# A minibinder against an archaeal Nudix hydrolase domain

The binder covered a face of an archaeal Nudix hydrolase domain-containing protein built mainly from strands, with helices and loops alongside. This surface mixed aromatic and aliphatic side chains with charged ones. No binding was measured, and every structure and outcome described here came from prediction.

Target sequence: MKFEVIVRAIVHDGKGNLLIGRKDPKTPHPLQGRWHFIGGRLEYEEDPWSAVMREVEEEVGIKVTPLRIIDAYPEFLVWPKESGVPSEYTLHLIFECLAEEAGPLKPADDVVEARWVDISELNQYLDEKESLLRSLRLQDFLRELAR

Starting binder, 71 residues: MDKEEEFREKISKVLEIGSKAYLVKLEMILDEDDEIEEVKLILKRIDKKGKVELIKIIIDNEGNFKYEKLN

The predicted pose of the binder on its target:
Amino acid sequence: MKFEVIVRAIVHDGKGNLLIGRKDPKTPHPLQGRWHFIGGRLEYEEDPWSAVMREVEEEVGIKVTPLRIIDAYPEFLVWPKESGVPSEYTLHLIFECLAEEAGPLKPADDVVEARWVDISELNQYLDEKESLLRSLRLQDFLRELAR
Amino acid sequence: MDKEEEFREKISKVLEIGSKAYLVKLEMILDEDDEIEEVKLILKRIDKKGKVELIKIIIDNEGNFKYEKLN
């Protein structure tokens, strides 16, 4: 079975705001057209800390400092048929990241929108398709941030 | 899936609620077709009492998971 590693960035500003992006509705993807935490594939020989910084800068245009791993979250990820990507086991490495700057946000690559969202409003944007929300450790982290 | 749920349960024992984890090293083991066969993680885990442990996690392309304390 194909196995992939994806770094995910829980980017916050230390003031109760989180950075989210919306996936291009024209790009076949499990999160196609939906809001999500920023992330991408870890490349061979790439340092995971560098990968998460790279993904945030490429997709939303800001620099972040990764602080720690919140969770290592495995799932069986089903891709849309038209993507040509086979279903795979995916390991999400979920990083806490502190934004070094608030903006300007520059959505790019397959992200068409990016936004800072107050944690109390997060459920207006994210739903069960963002599988990371099932991580108990991420849930705990978000509750701590909201205090 | 039973295997996915078992996977998550094992990881939750390693990454206990209230602990902090820091990635020390990640290693990918590839097969002859350059597809990922296995991932090895070394984490520094600090529990609520400040106890520090080094933990190795090994995950393969069949969804098998194991871990061991290194210290």

The binder met this face with its first helix, three strands and connecting loops. Each mutant was made from the best design so far, the incumbent, and compared with it. All changes were in the binder.

## 1. I17Q and V39A

Together, I17Q and V39A were predicted to weaken binding greatly, leaving no reliable pose. The binder's loop residue Ile17 had rested against target Leu136, Arg137 and Asp140, while Val39, on its second strand, had met target Phe3. One site became polar and the other smaller, so lost nonpolar contact at either could have been responsible. The starting design remained the incumbent.

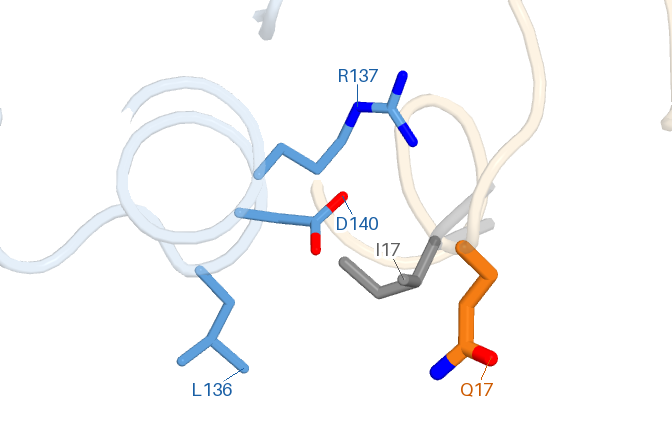
I17Q overlaid on the earlier pose near target Leu136, Arg137 and Asp140, with the old side chain gray, the new one orange and target residues blue. Each close-up shows one of several predicted models, with close polar atoms joined by dashes; only those that persist from model to model count as bonds in the text.

## 2. E16K and I17P

The loop changes E16K and I17P were computed to be favorable, and both were carried forward. Binder Lys16 kept the hydrogen bond that Glu16 had made to target Arg137, a backbone interaction that needed no particular side chain. Pro17 had no consistent target contact, and binder Leu15 lost its own backbone bond to Arg137. These losses did not explain the gain, though proline may have stiffened the loop. The contacts of Ile17 were evidently dispensable here.

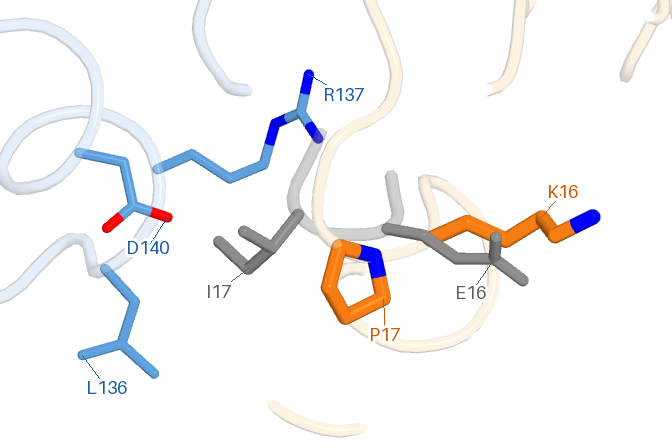
I17P and E16K beside target Leu136, Arg137 and Asp140.

## 3. L15I and M41 in place of Leu41

L15I with L41M was predicted to strengthen binding, and this mutant became the incumbent. In the binder's loop, Ile15 lay against target Asp71 and Arg137 as leucine had; on the second strand, Met41 kept the contact with target Leu93.

The differences appeared elsewhere. Binder Ser12 gained a hydrogen bond to Arg137, Leu23 reached target Phe95, and Arg8 no longer sat near the like charge of target Arg134. Meanwhile, binder Ile11 left target Pro74 and Lys16 lost its backbone bond to Arg137. Reshaping two hydrophobic side chains may have let the binder settle better, but neither could be credited alone.

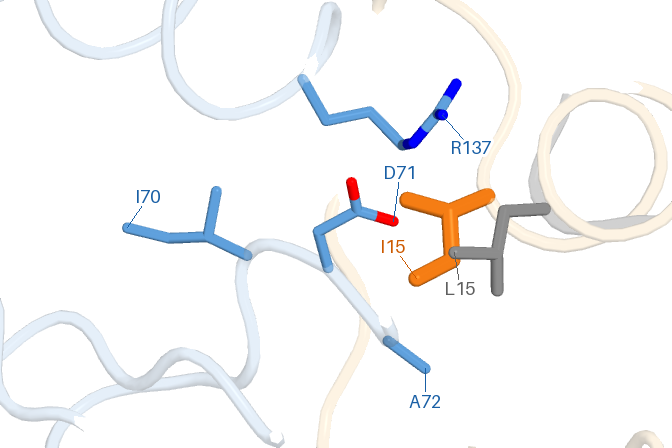
L15I among target Ile70, Asp71, Ala72 and Arg137.

## 4. I15D and I36F

Combining I15D and I36F was computed to be highly unfavorable, with no dependable placement of the binder. Aspartate put a negative charge where binder Ile15 had touched target Asp71 and Arg137, and repulsion from Asp71 may have outweighed any attraction to the arginine. In another binder loop, phenylalanine may have been too bulky for the spot Ile36 held against target Phe3. Both changes were dropped.

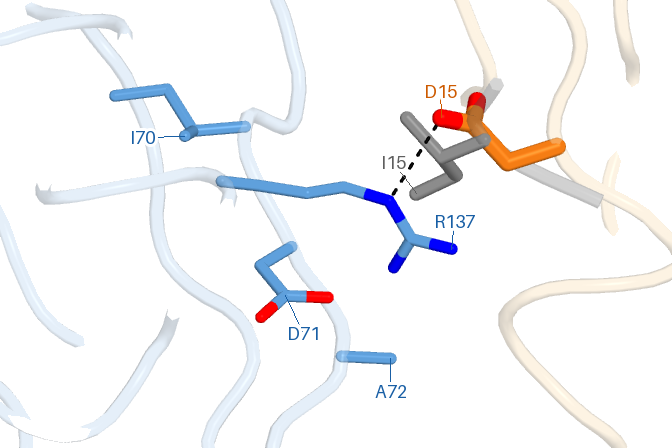
I15D with target Ile70, Asp71, Ala72 and Arg137.

## 5. L23V and M28A

A large loss of binding was predicted for L23V with M28A, and the complex could not be modelled with confidence. Both residues lay on the binder's first strand, where Leu23 had contacted target Pro48, Trp49 and Phe95, and Met28 had covered target Val5, Leu42 and Tyr44. Shortening both probably left this hydrophobic surface underfilled, although their shares could not be separated. The incumbent stood.

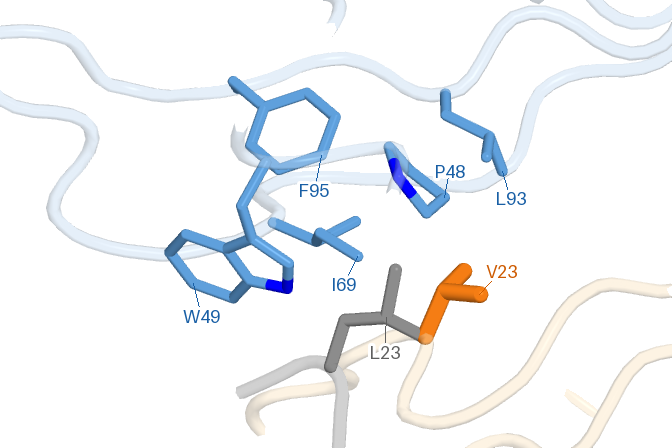
L23V near target Pro48, Trp49, Ile69, Leu93 and Phe95.

## 6. I15S and I59N

The mutant carrying I15S and I59N was computed to be strongly unfavorable and yielded no trustworthy pose. Binder Ile15 had leaned on target Asp71 and Arg137, and Ile59, on the third strand, on target Leu91. Serine and asparagine offered little nonpolar surface in their place. Both polar replacements at position 15 fitted a need for hydrophobic bulk, but each came with a second change. Neither change was kept.

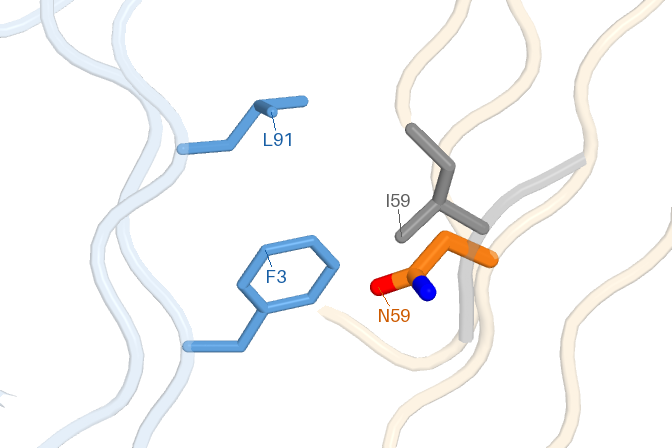
I59N superimposed on the earlier pose beside target Phe3 and Leu91.

## 7. Y22Q and I36L

Y22Q and I36L were jointly predicted to weaken binding severely, and the binder's position became uncertain. Its first-strand Tyr22 had lain against target Leu67 and Arg68, a pair well suited to a broad aromatic ring that glutamine lacked. Leucine preserved the hydrophobicity of binder Ile36 but altered the branching presented to target Phe3, so it could not be assumed harmless. The pair was discarded.

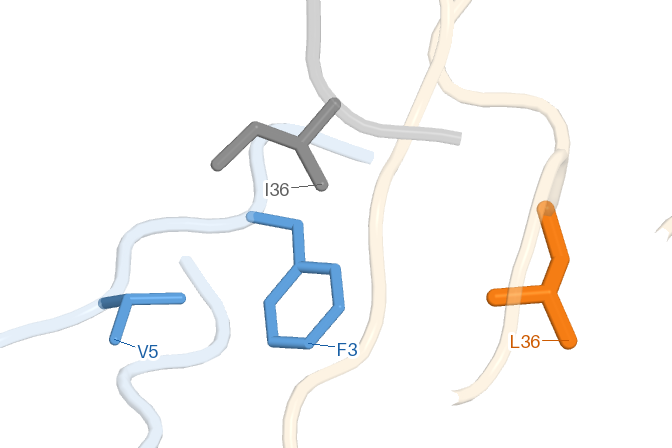
I36L mapped onto the earlier pose next to target Phe3 and Val5.

## 8. E35D

E35D was computed to be roughly neutral. The binder's loop residue only grazed target Lys2, whether as glutamate or aspartate, and binder Leu23 gained a backbone hydrogen bond to target Trp49 without a clear benefit. Side-chain length seemed to matter little while the negative charge remained. The incumbent retained Glu35.

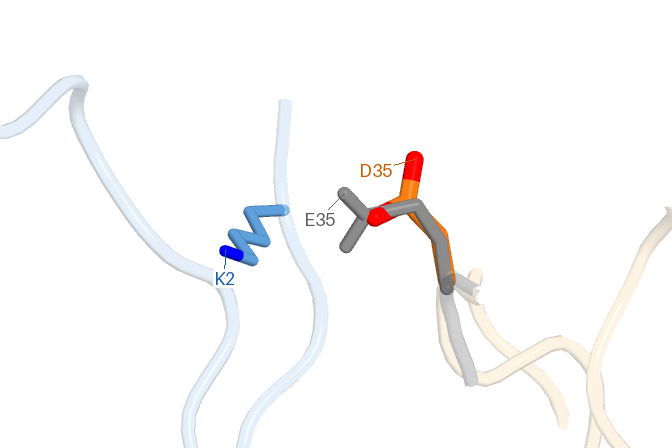
E35D alongside target Lys2.

## 9. R8A and L26A

For R8A with L26A, the computed effect was very unfavorable, and the binder adopted a different pose. Its helical Arg8 had rested on target Tyr73, and its first-strand Leu26 on target Leu42 and Pro48. Afterward, Ala8 made no lasting contact and Ala26 only brushed target Leu91. Trimming two separate supports to methyl groups probably left too little to hold the original orientation. Neither change went forward.

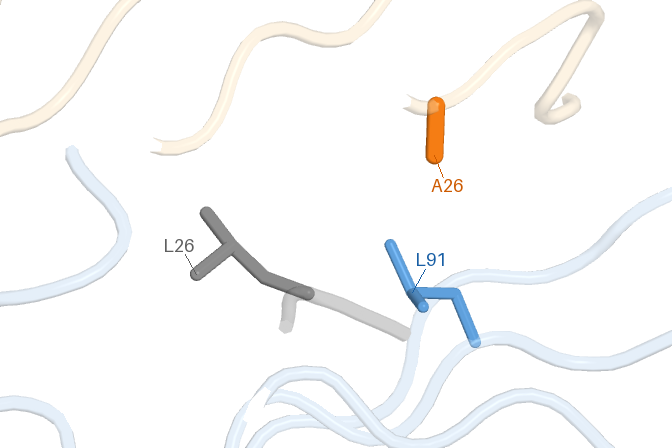
L26A near target Leu91, with the old binder overlaid on the new pose.

## 10. I11L and E62H

Binding was predicted to be much weaker with I11L and E62H, and no convincing pose emerged. Ile11, in the binder's helix, had sat against target Ala72, whereas its loop residue Glu62 had no regular partner on the target. A close fit over the small alanine might have been sensitive to leucine's different branching, but an indirect effect of histidine remained possible. The incumbent was unchanged.

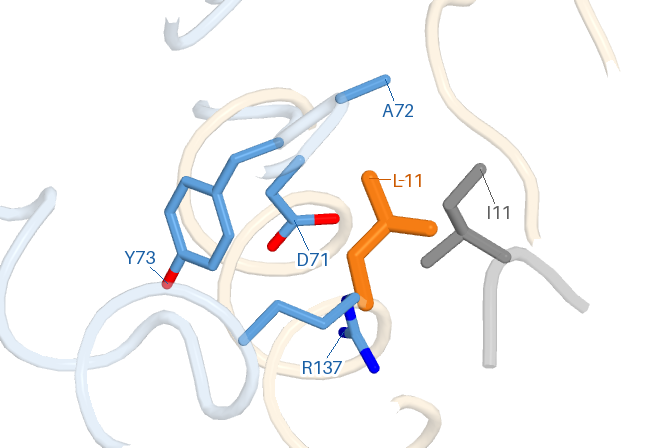
I11L placed on the earlier pose among target Asp71, Ala72, Tyr73 and Arg137.

## 11. A21I and M41L

A21I together with M41L was computed to be deeply unfavorable, leaving the binding mode unresolved. Ala21, on the binder's first strand, had formed a backbone-to-backbone hydrogen bond with target Ile69, and a bulky isoleucine may have obstructed that close approach. M41L restored a leucine that had contacted target Leu93 in earlier designs. Suspicion therefore fell more on A21I, although it was not tested alone. Ala21 and Met41 stayed.

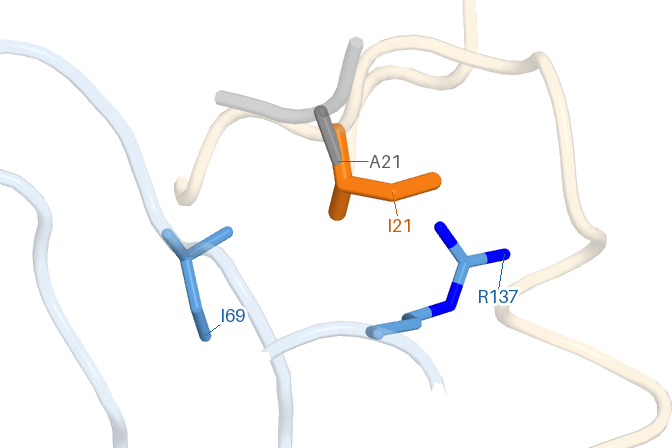
A21I beside target Ile69 and Arg137.

## 12. E4R and Y22F

E4R and Y22F were predicted to weaken binding sharply, with no credible complex. Glu4, in the binder's helix, had touched target Phe76 and hydrogen-bonded to its backbone; arginine reversed the charge and could not accept such a bond. Phenylalanine kept the ring that binder Tyr22 had laid against target Leu67 and Arg68 but removed its hydroxyl. Either loss might have mattered, and both changes were set aside.

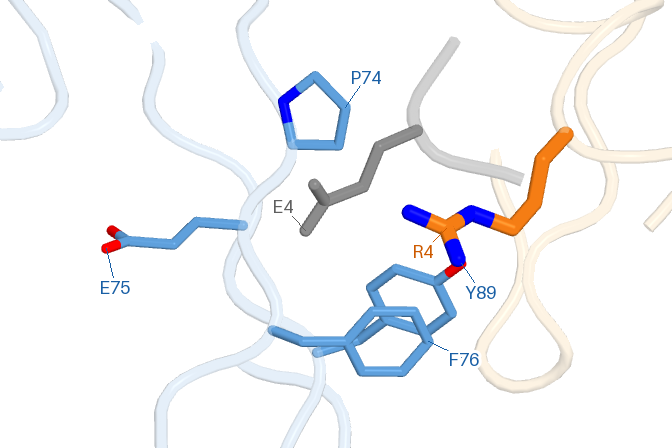
E4R overlaid on the earlier pose near target Pro74, Glu75, Phe76 and Tyr89.

## 13. V24Y and D60W

The pairing of V24Y and D60W was computed to be markedly unfavorable, and the binder could not be placed reliably. Its first-strand Val24 had only skimmed target Trp49, as its third-strand Asp60 had target Phe3. Large rings might in principle have stacked on those aromatics, but here they may have crowded the interface or disturbed the binder's sheet. The incumbent held.

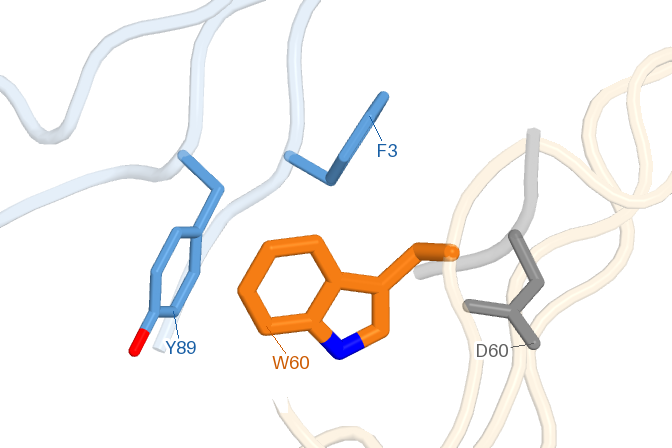
D60W with target Phe3 and Tyr89.

## 14. F7I

On its own, F7I was predicted to weaken binding drastically, and no well-defined pose remained. Phe7 had extended from the binder's helix across target Ala72, Pro74 and Leu91. Isoleucine was also hydrophobic, but shorter and branched near the backbone, and probably could not span the same patch. This single change suggested that the ring's size and shape mattered, and Phe7 was retained.

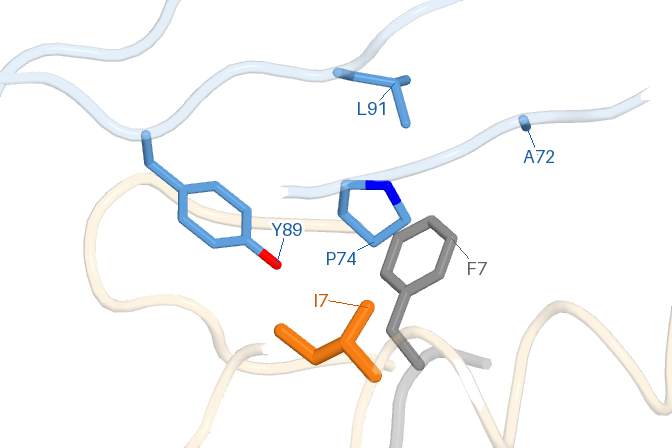
F7I among target Ala72, Pro74, Tyr89 and Leu91.

## 15. E35K

E35K was computed to be strongly unfavorable, without a secure pose. Binder Glu35 had made only marginal contact with target Lys2, but charges can interact without touching closely. Since aspartate had been tolerated, repulsion between the two lysines was a plausible explanation. The glutamate stayed.

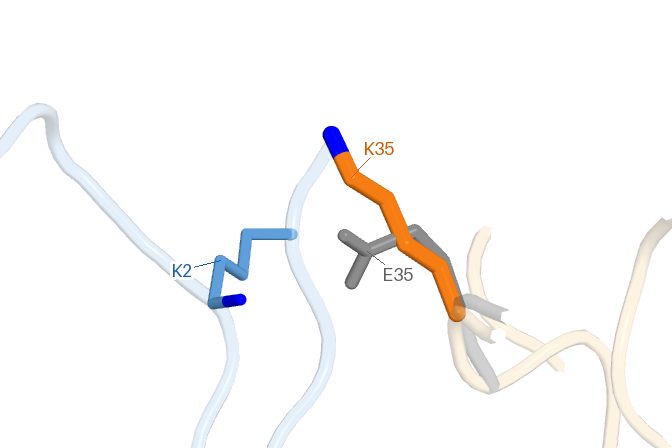
E35K superimposed on the earlier pose next to target Lys2.

## 16. V24T

A steep drop in binding was predicted for V24T, and the model lost confidence in the complex. The slight contact of binder Val24 with target Trp49 did not explain so large an effect. Threonine nearly matched valine in shape, so its hydroxyl may have upset nonpolar packing within the binder, which the bulky tyrosine tried earlier could also have disturbed. The change was rejected.

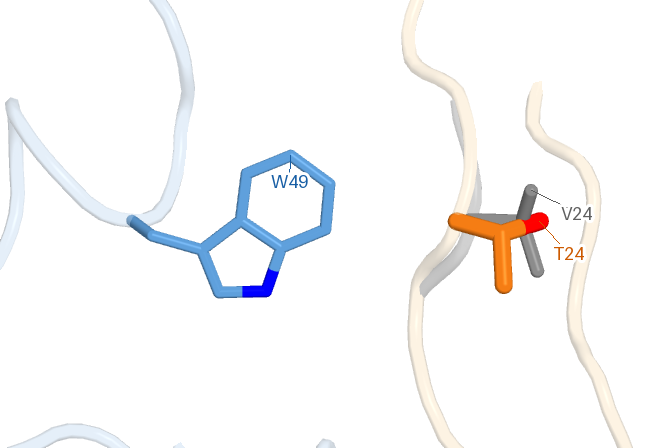
V24T mapped onto the earlier pose beside target Trp49.

## 17. L26F

L26F was predicted to strengthen binding greatly, and the mutant became the incumbent. On the binder's first strand, Phe26 kept leucine's contacts with target Leu42 and Pro48 and also reached Leu93. The larger ring apparently filled this hydrophobic site more completely, in keeping with the poor result for the mutant containing Ala26. Elsewhere, binder Ile15 gained contact with target Ile70, Pro17 with Arg137, and Ile36 with target Glu4, while binder Met28 left target Tyr44.

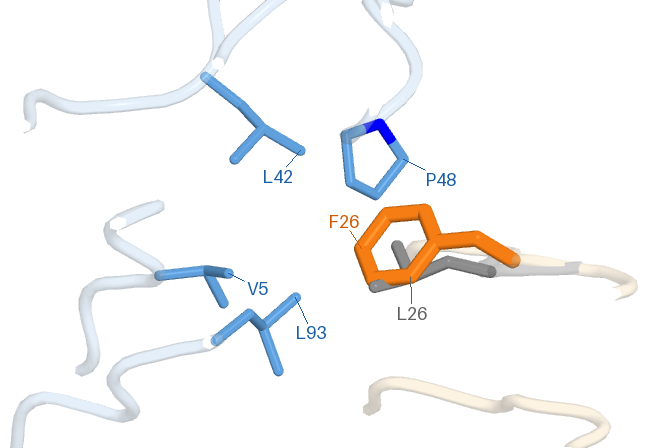
L26F among target Val5, Leu42, Pro48 and Leu93.

## The final design and what the target favored

The best design carried L15I, E16K, I17P, L26F and L41M. It had a confidently modelled interface and was predicted to bind far more strongly than the start.

Final sequence: MDKEEEFREKISKVIKPGSKAYLVKFEMILDEDDEIEEVKMILKRIDKKGKVELIKIIIDNEGNFKYEKLN

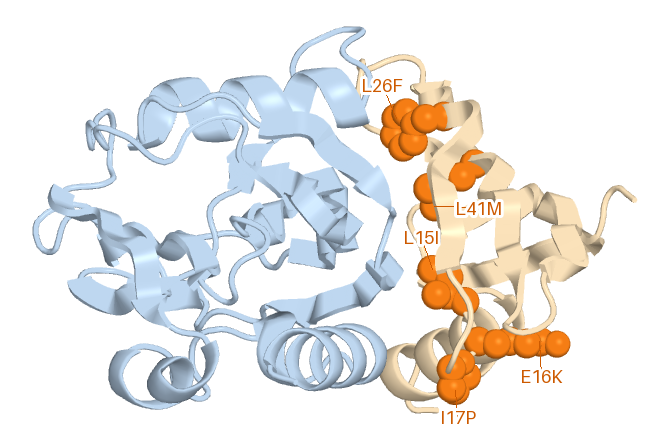
The whole final complex, with the target pale blue, the binder pale orange and side chains that differ from the start as orange spheres.

The predictions favored well-fitted hydrophobic side chains, most clearly aromatic rings at two binder positions: Phe7 against target Pro74 and Leu91, and Phe26 against Leu42, Pro48 and Leu93. Single changes also supported an acidic residue at binder position 35, where glutamate ended in a salt bridge with target Lys2, and valine over threonine at position 24.

Evidence for the rest came from paired changes and modelled contacts. It favored binder Leu23 against target Pro48, Trp49 and Phe95, Met41 on Leu93, Ile59 on Leu91, and Ile36 and Val39 around Phe3. It also supported binder Ile11 over target Ala72, Ile15 beside Ile70, Asp71 and Arg137, Tyr22 on Leu67 and Arg68, and a small Ala21 where the backbone paired with Ile69.

The predictions argued against shrinking these hydrophobic contacts or making them polar, placing a positive charge near target Lys2, and adding large rings at the marginal binder positions 24 and 60. Added bulk was best supported where it extended an existing contact across adjoining hydrophobic surface.